Biochemist: What surface does the binder cover on our target, BLOC-1-related complex subunit 7 from Coemansia? Here are the starting sequences.

Target: MNGIKTTAVEEAQTDIREHTQAIVGELGLLTQEMSGGSEVREMLSKVSRQTAISLDMCIKDTQQSLVNAQSTAARLAAKVEDANERWRSLDKTVDIIKVSSASM

Binder, an 86-residue minibinder: SEIKKNIEELEKVLEARALVIAEKEELAREVEEAAEEVGGDKAERLRKILKKLNKVIKKMKEARELPEEILEEKKEEEEIEKILDL

Computed backbone of the complex, before any changes:
């Protein structure tokens, strides 16, 4: 299960990276074609920079978040299984106490 | 508890992702406004960029859904651990 979800996340991250790079590239070309001092040109230059700045952070944060969550899920599943074993052992101990008490 | 610290780390990551998504949504609005203002060939190119940007935003939201589901599972598992006194 974790392998399948990790692969899907990696594919989504690749898509995000490729689309973001295309957006920044097209914005760059468009702003070069526009007259300097244009309010729209300055706004598009801002959009291009802000899009480019968050690219690595978006990719790293998504990948790291899923790795952390999957690791945490695996560790908790182990703790839950251990707790279930402890509860089953406790049930056996309670049964022993009940049998001992009844045999007065 | 180690589980509580892991929950806090995941929440922090999800909050950072929400900020990035909100920033991209604001950028999408700015591109849309620019397309309305310039018209012509440049507007058509900006609408293509907007379509790609909206696709990126959609994929970011989809990539965020799995960690959100895991976070909810962790909160439930934290409650179970608390009940079981682990």
């Amino acid at each position: 299960m974790n392998g399948i979800k990790t692969t899907a996340v990696e594919e989504a991250q690749t898509d995000i990276r490729e689309h973001t790079q295309a957006i920044v590239g097209e914005l760059g070309l468009l702003t070069q074609e526009m007259s300097g001092g244009s309010e729209v040109r300055e706004m598009l230059s801002k959009v291009s920079r802000q899009t480019a700045i968050s690219l690595d952070m978006c990719i790293k944060d998504t990948q790291q978040s899923l790795v952390n969550a999957q690791s945490t899920a695996a560790r908790l599943a182990a703790k839950v299984e251990d707790a279930n074993e402890r509860w089953r052992s406790l049930d056996k101990t309670v049964d022993i106490i009940k049998v001992s008490s009844a045999s007065m | 508890s180690e589980i509580k610290k892991n929950i806090e780390e995941l929440e922090k990551v999800l909050e950072a992702r929400a900020l990035v998504i909100a920033e991209k949504e604001e950028l999408a609005r700015e591109v849309e406004e620019a397309a309305e203002e310039v018209g012509g060939d440049k507007a058509e190119r900006l609408r293509k960029i907007l379509k790609k940007l909206n696709k990126v935003i959609k994929k970011m939201k989809e990539a965020r859904e799995l960690p959100e589901e895991i976070l909810e599972e962790k909160k439930e598992e934290e409650e179970i651990e608390k009940i079981l006194d682990l």

Structural biologist: A long, mostly helical face. The binder's first helix runs along the target from about Val40 to Leu76. Its second follows the stretch from Met34 back to Lys5, and also reaches Leu66 to Leu76. All structures and binding changes here are computed, not measured.

Biochemist: Would a binder with Lys55→Pro + Val56→Lys bind more weakly than the starting baseline, or more strongly?

Structural biologist: More weakly, the prediction says. Both original residues rest against target His19, and the variant finds no reliable placement. Proline can disrupt a helix and lysine puts charge at a packing site, so either could be responsible.

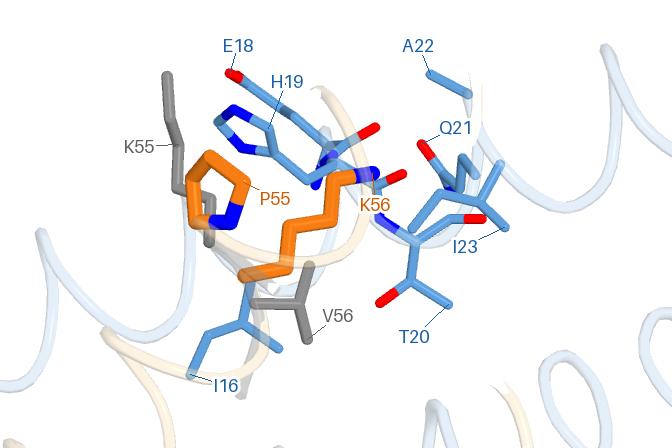
Lys55→Pro + Val56→Lys laid onto the earlier pose near target His19, with old side chains gray, new ones orange and target residues blue. Throughout, dashed lines are the polar contacts of just the one model drawn; the text counts only contacts that most of the models share.

Biochemist: I'm worried Arg17→Asn might wreck binding. Should I be?

Structural biologist: No, it is predicted to enhance it. Arginine hydrogen-bonds to target Thr62, whereas the shorter asparagine sits against target Cys58. Binder Glu23 also gains a hydrogen bond to target Ser54, so a smaller residue may let the helix settle better. This becomes the baseline.

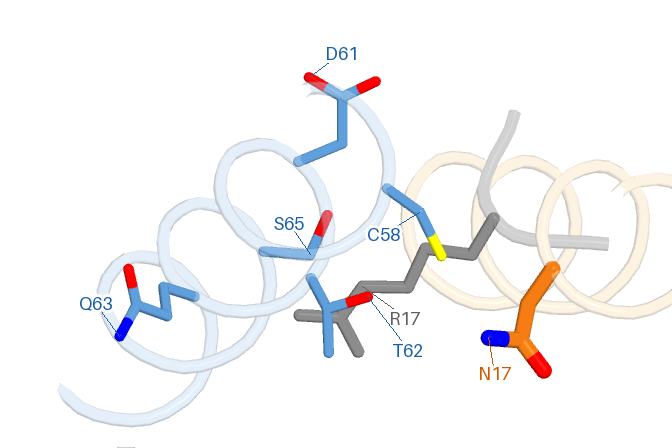
Arg17→Asn with target Cys58, Asp61 and Thr62.

Biochemist: Say we put in Val31→Thr + Leu66→Pro. Gain, loss or no real change?

Structural biologist: A large predicted loss, with no dependable pose. Binder Val31 only grazes target Val47, while binder Leu66 lies against target Lys5 and Val9. Proline in that helix is a natural suspect, but threonine's added polarity isn't cleared.

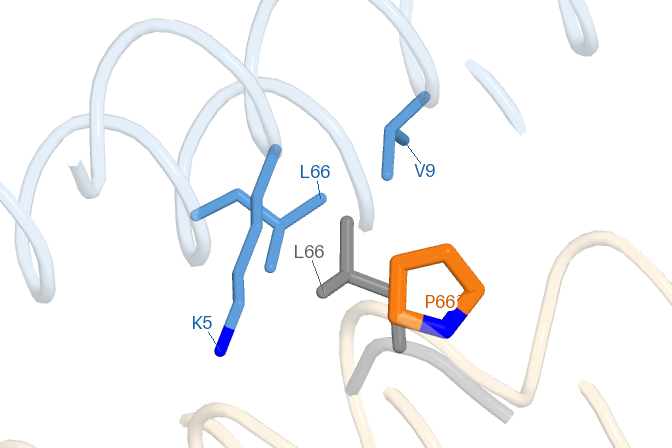
Leu66→Pro with target Lys5, Val9 and Leu66.

Biochemist: Does Leu66→Arg + Leu84→Phe retain, exceed or fall short of the baseline's binding?

Structural biologist: It is predicted to fall short, and its placement is uncertain. Binder Leu84 hardly reaches target Val80. Arginine at 66 would bring positive charge beside target Lys5 and Val9, plausibly a poor match, though neither change at 66 comes alone.

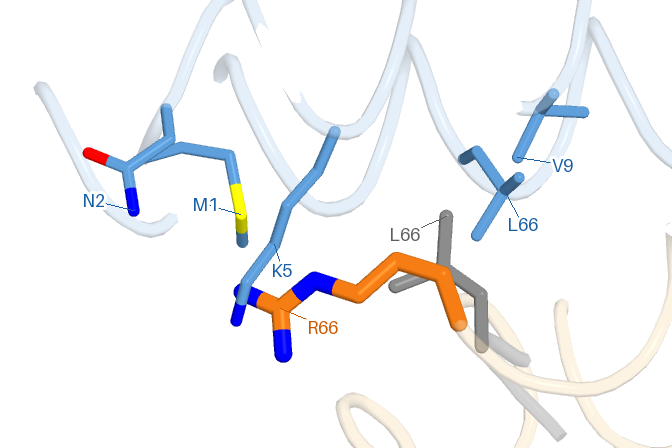
Leu66→Arg laid onto the earlier pose, with target Lys5 and Val9.

Biochemist: Would Glu9→Gln + Glu23→Met bind better or worse?

Structural biologist: Far better, as modelled. Gln9 keeps the hydrogen bond to target Asn68 while shedding a charge. Met23 trades a hydrogen bond to target Ser54 for packing across target Gln50, Thr51 and Ser54. Binder Val20 also gains contact with target Leu55, and binder Lys24 bonds to target Thr20. Covering that uncharged patch with a flexible, nonpolar chain may help, but the pair shares the credit. Both enter the baseline.

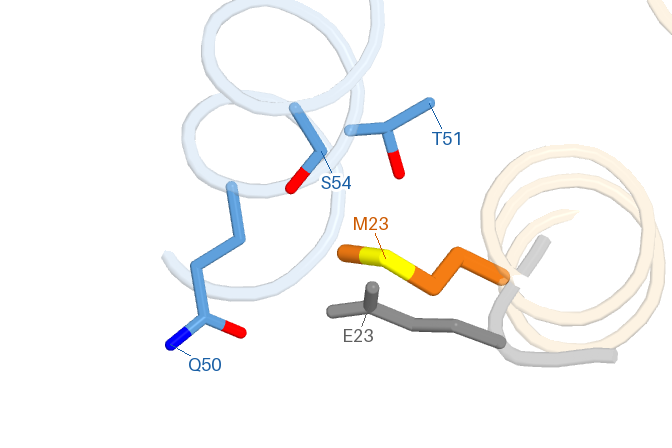
Glu23→Met with target Gln50, Thr51 and Ser54.

Biochemist: And Ala63→Ile: weaker or stronger?

Structural biologist: Weaker binding is expected. Alanine just brushes target Ala12 and Ile16. Isoleucine does engage Ile16, but binder Ile3, Leu10 and Val31 lose contacts far away. The extra bulk may nudge the whole binder out of position.

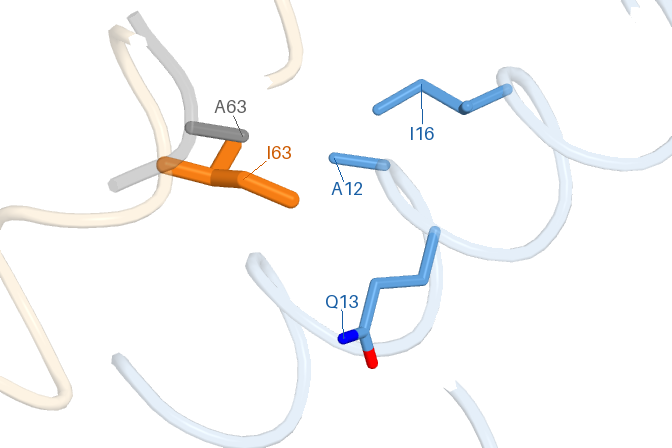
Ala63→Ile with target Ala12, Gln13 and Ile16.

Biochemist: Should I worry about Ile70→Phe?

Structural biologist: Yes, binding is predicted to worsen sharply. Isoleucine nestles against target Lys5 and Leu66, and with phenylalanine no convincing complex emerges. Both are hydrophobic, so the ring's size or shape is the likely problem.

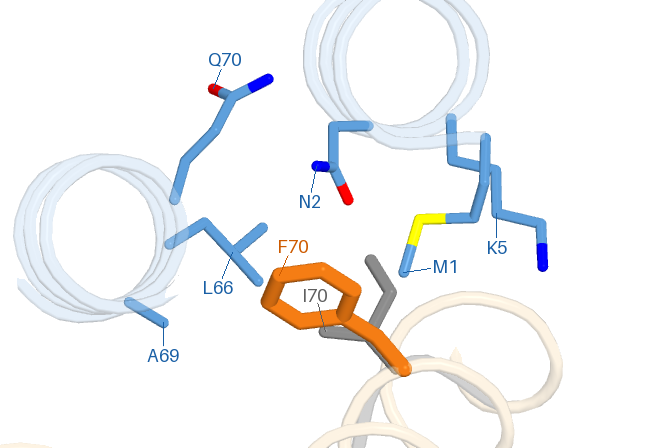
Ile70→Phe with target Lys5, Leu66 and Ala69.

Biochemist: Say we introduce Val31→Phe. Gain, loss or no change?

Structural biologist: A heavy loss in the prediction. In this baseline, valine touches target Leu27, and the variant has no trustworthy pose. There is probably too little room for a ring.

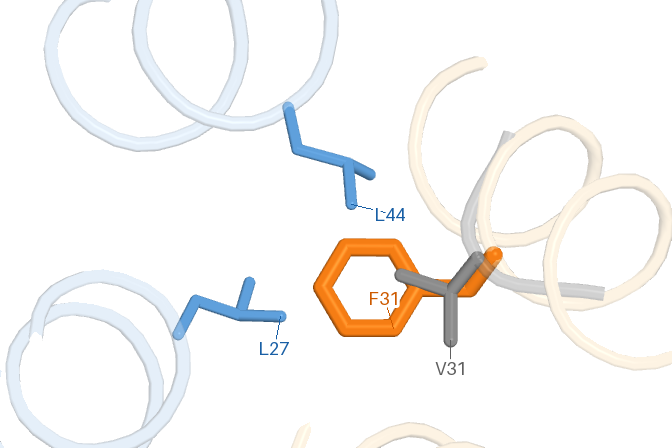
Val31→Phe laid onto the earlier pose, with target Leu27 and Leu44.

Biochemist: Does Pro67→Trp + Glu77→Trp match the baseline, exceed it or fall short?

Structural biologist: It falls far short in predicted binding. Trp67 extends proline's contact with target Val9 to target Thr62, Ser65 and Leu66. Trp77 keeps target Leu76, exchanging Ala73 for Ala77. Meanwhile, binder Gln9 loses its bond to target Asn68, and binder Val20 comes off target Leu55. The rings seem to win local contact at the expense of the wider fit.

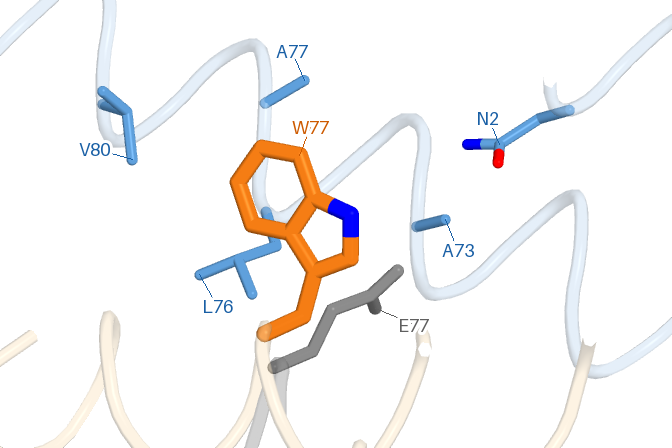
Glu77→Trp with target Ala73, Leu76 and Ala77.

Biochemist: Would Val20→Leu + Ile49→Lys bind better or worse?

Structural biologist: Much worse, by the prediction, which cannot place it reliably. Binder Val20 fits against target Ser54 and Leu55, and binder Ile49 against target Glu26 and Leu27. Leucine may crowd the first site. Lysine could pair with Glu26, but would put charge beside Leu27. Their effects can't be separated.

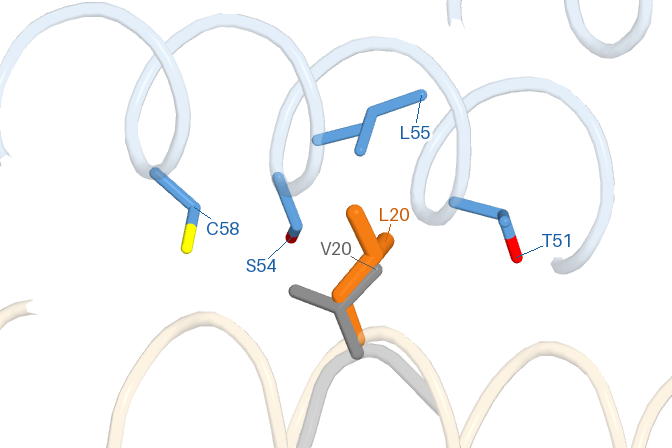
Val20→Leu laid onto the earlier pose, with target Ser54, Leu55 and Cys58.

Biochemist: Is Leu53→Phe + Leu86→Val weaker or stronger than the baseline?

Structural biologist: Predicted to be weaker. Phe53 keeps target Ile23 and adds target Val47 and Thr51, but binder Val20 loses target Leu55 and binder Lys24 loses its bond to target Thr20. At the binder's tail, valine gives up leucine's hold on target Lys79 and Val80. Central crowding, the looser tail or both could matter.

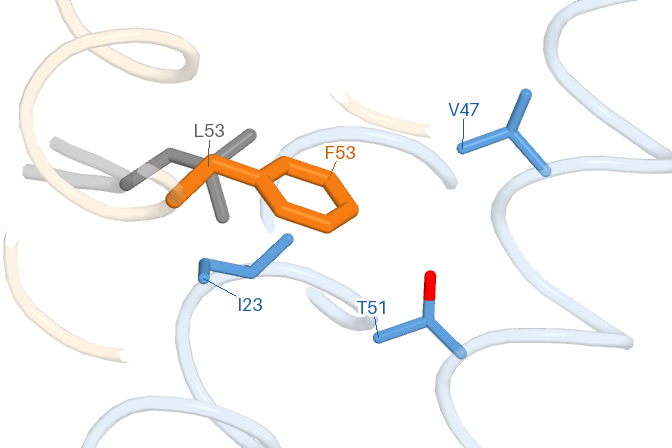
Leu53→Phe with target Ile23, Val47 and Thr51.

Biochemist: Could Lys24→Arg wreck binding?

Structural biologist: It is expected to weaken it. Lysine bonds to target Thr20 and leans on target Thr51. Arginine keeps the Thr20 bond and adds others to target Ser54 and the Thr51 backbone. However, binder Val20 loses target Leu55, and binder Leu27 loses target Leu27 and Ser48. The new hydrogen bonds apparently don't repay the disturbed packing.

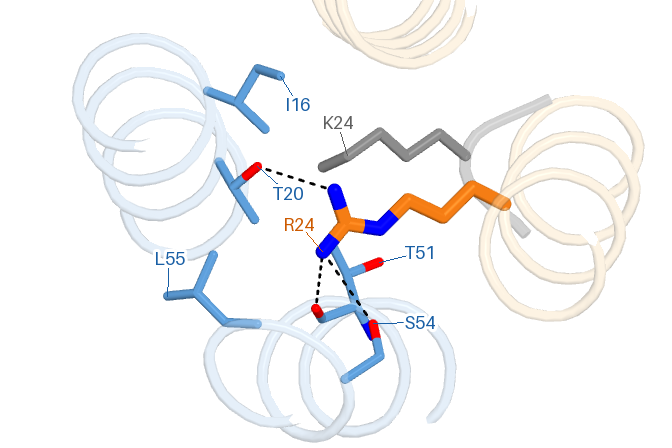
Lys24→Arg with target Thr20, Thr51 and Ser54.

Biochemist: Suppose we make Leu10→Arg + Leu27→Ala. Gain, loss or neither?

Structural biologist: A computed loss. Arg10 swaps packing on target Ser65 for a salt bridge with target Asp61. Alanine at 27 scarcely reaches the target, where leucine meets target Leu27, Val47 and Ser48. The binder shifts, breaking the salt bridge between its Glu2 and target Arg75. Either the emptied space or the new charge pair might drive that movement.

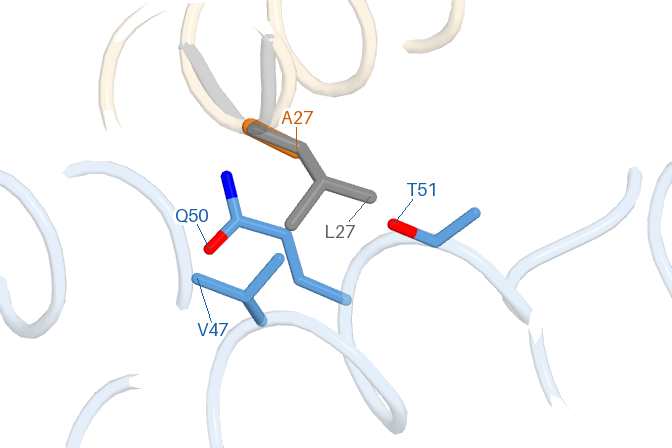
Leu27→Ala with target Val47, Gln50 and Thr51, the old binder laid onto the new pose.

Biochemist: Does Ile49→Asn + Glu77→Leu retain, exceed or fall short of baseline binding?

Structural biologist: The prediction falls well short and offers no firm pose. Asparagine would put a polar group against target Leu27, where isoleucine sits. Leucine looks chemically reasonable for glutamate's site on target Ala73 and Leu76, so I suspect position 49, without proof.

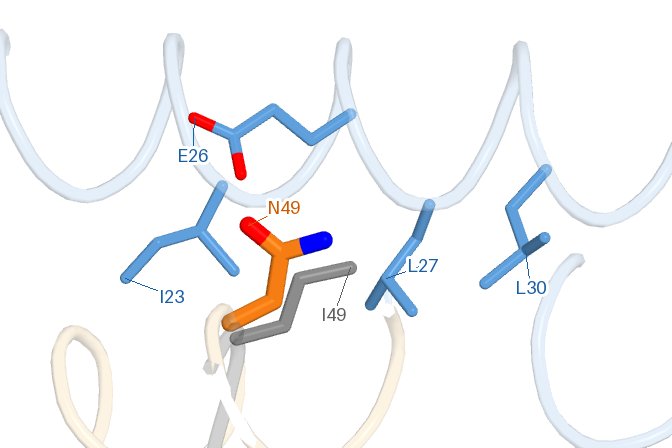
Ile49→Asn laid onto the earlier pose, with target Glu26, Leu27 and Leu30.

Biochemist: Would Met60→Arg bind better or worse?

Structural biologist: Far worse, as computed. Methionine lies against target Ile16, and the arginine variant has no credible placement. Burying a charge in hydrophobic surroundings is costly, which is the likely explanation.

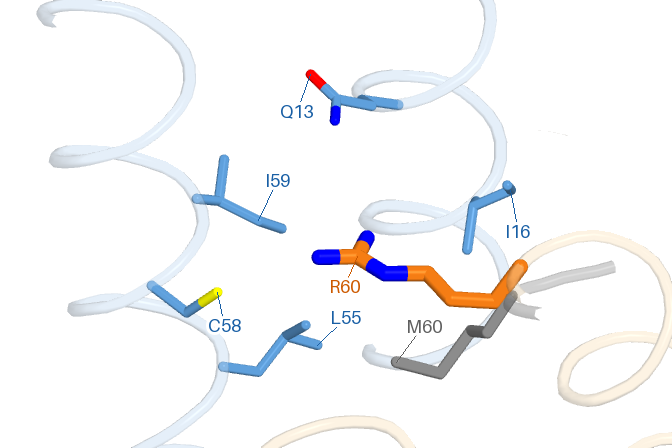
Met60→Arg with target Ile16, Leu55 and Ile59.

Biochemist: What about Ile49→His + Lys52→Phe: weaker or stronger?

Structural biologist: Much weaker in the model, with the pose unresolved. Binder Lys52 covers target Ile23 and forms a salt bridge with target Glu26, which phenylalanine cannot do. Histidine also brings a polar ring to isoleucine's site on target Leu27. Either could hurt.

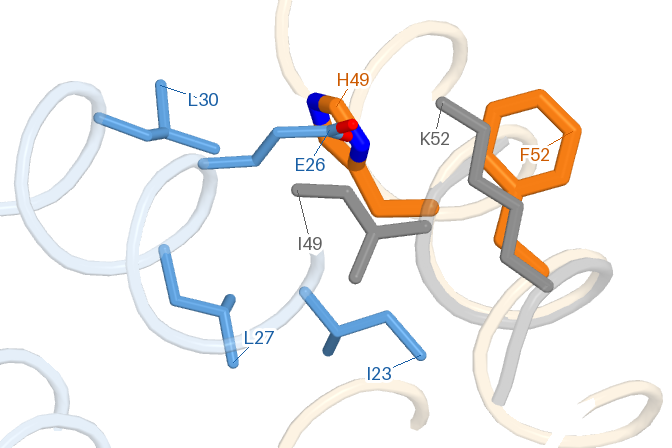
Ile49→His + Lys52→Phe laid onto the earlier pose, with target Ile23, Glu26 and Leu27.

Biochemist: I'm uneasy about Val13→Tyr. Should I be?

Structural biologist: Yes, predicted binding drops steeply. Valine sits on target Asp61 and Thr62. Tyrosine keeps Thr62 and reaches a hydrogen bond with target Gln13, but binder Gln9 and Lys24 lose their bonds to target Asn68 and Thr20, and binder Leu10 leaves target Ser65. The ring may prop the first helix away.

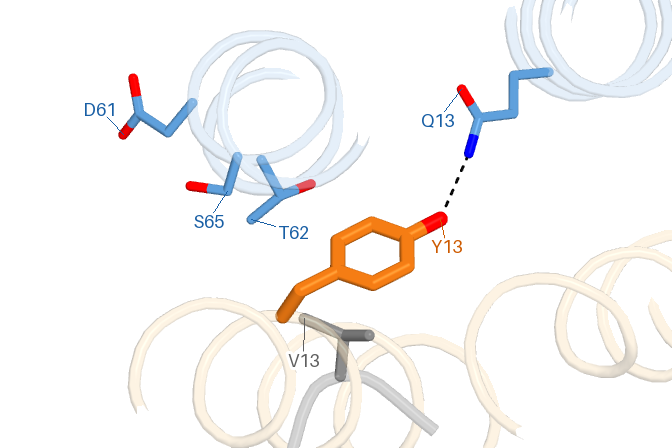
Val13→Tyr with target Gln13, Asp61 and Thr62.

Biochemist: Say we engineer in Ala16→Ser + Glu30→Leu. Gain, loss or no real change?

Structural biologist: A predicted gain. Serine, like alanine, only skims target Cys58. Leucine at 30 keeps glutamate's contact with target Met43 and adds target Val47, while binder Lys24 gains a hydrogen bond to target Thr51. Matching that hydrophobic patch is the likelier cause, though it isn't isolated. Both mutations join the baseline.

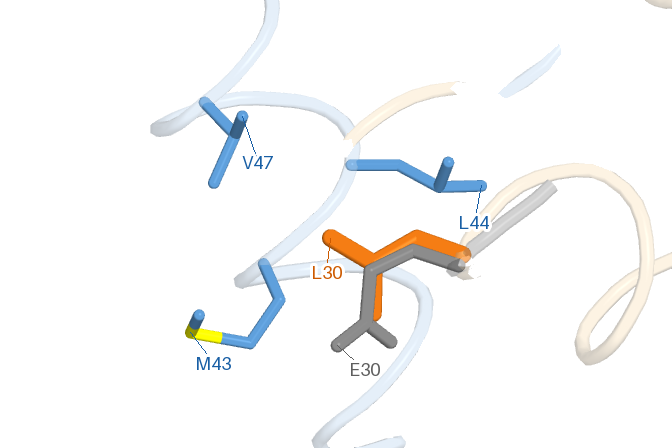
Glu30→Leu with target Met43, Leu44 and Val47.

Biochemist: Does Ile49→Val retain, exceed or fall short of that binding?

Structural biologist: It is predicted to retain it, so the baseline stays. Valine touches target Glu26 and Leu27 just as isoleucine does, with small contact exchanges elsewhere. The site seems to tolerate a slightly smaller side chain that remains branched and nonpolar.

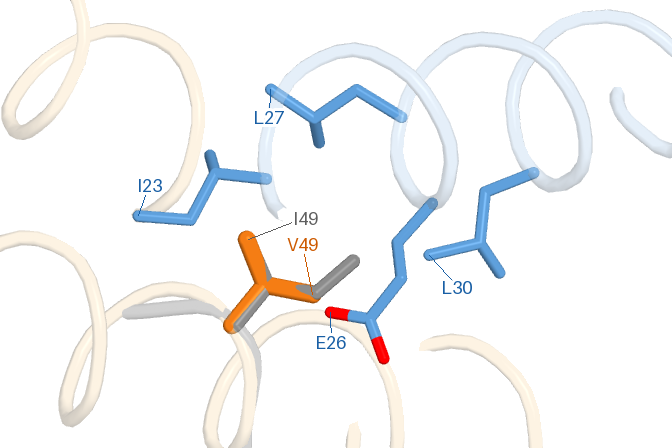
Ile49→Val with target Ile23, Glu26 and Leu27.

Biochemist: Which design comes out best overall?

Structural biologist: The one carrying Glu9→Gln + Ala16→Ser + Arg17→Asn + Glu23→Met + Glu30→Leu, all in the first helix. It is predicted to bind far better than the start, with a confidently modelled interface.

Its sequence: SEIKKNIEQLEKVLESNALVIAMKEELARLVEEAAEEVGGDKAERLRKILKKLNKVIKKMKEARELPEEILEEKKEEEEIEKILDL

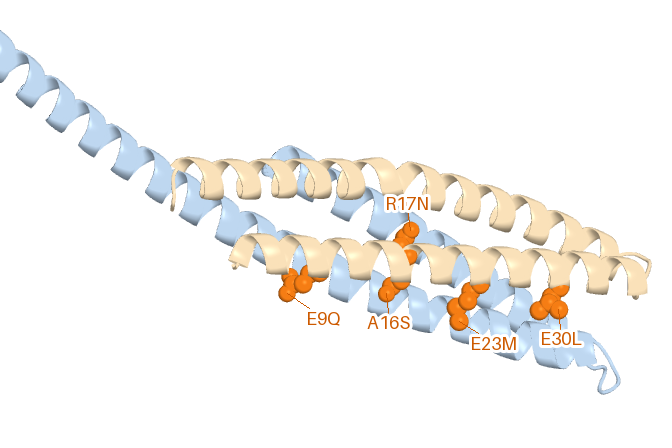
The whole final complex, with the target pale blue, the binder pale orange and side chains that differ from the start as orange spheres.

Biochemist: So what does this target want from a binder?

Structural biologist: The predictions favor close-fitting, mostly aliphatic side chains along both helices. On the first, that means valines at binder positions 13, 20 and 31, methionine at 23 over target Gln50, Thr51 and Ser54, and leucines at 27 and 30 around target Val47. Position 17 prefers asparagine to arginine. On the second, it means isoleucine or valine at 49 against target Leu27, Leu53 on target Ile23, Met60 on target Ile16, and Leu66 and Ile70 by target Val9 and Lys5. Several of these preferences rest only on paired mutations.

Polar partners complete the modelled interface: binder Gln9 with target Asn68, binder Lys24 with target Thr20 and Thr51, and salt bridges from binder Glu2, Arg45, Lys52 and Lys59 to target Arg75, Glu33, Glu26 and Asp15, respectively.

The predictions disfavor aromatic rings at 13, 31 and 70, extra bulk at 24 and 63, and arginine at 60. More tentatively, avoid polar residues at 49 and new prolines in the second helix. An added contact is a poor bargain when it disturbs the fit along the rest of the binder.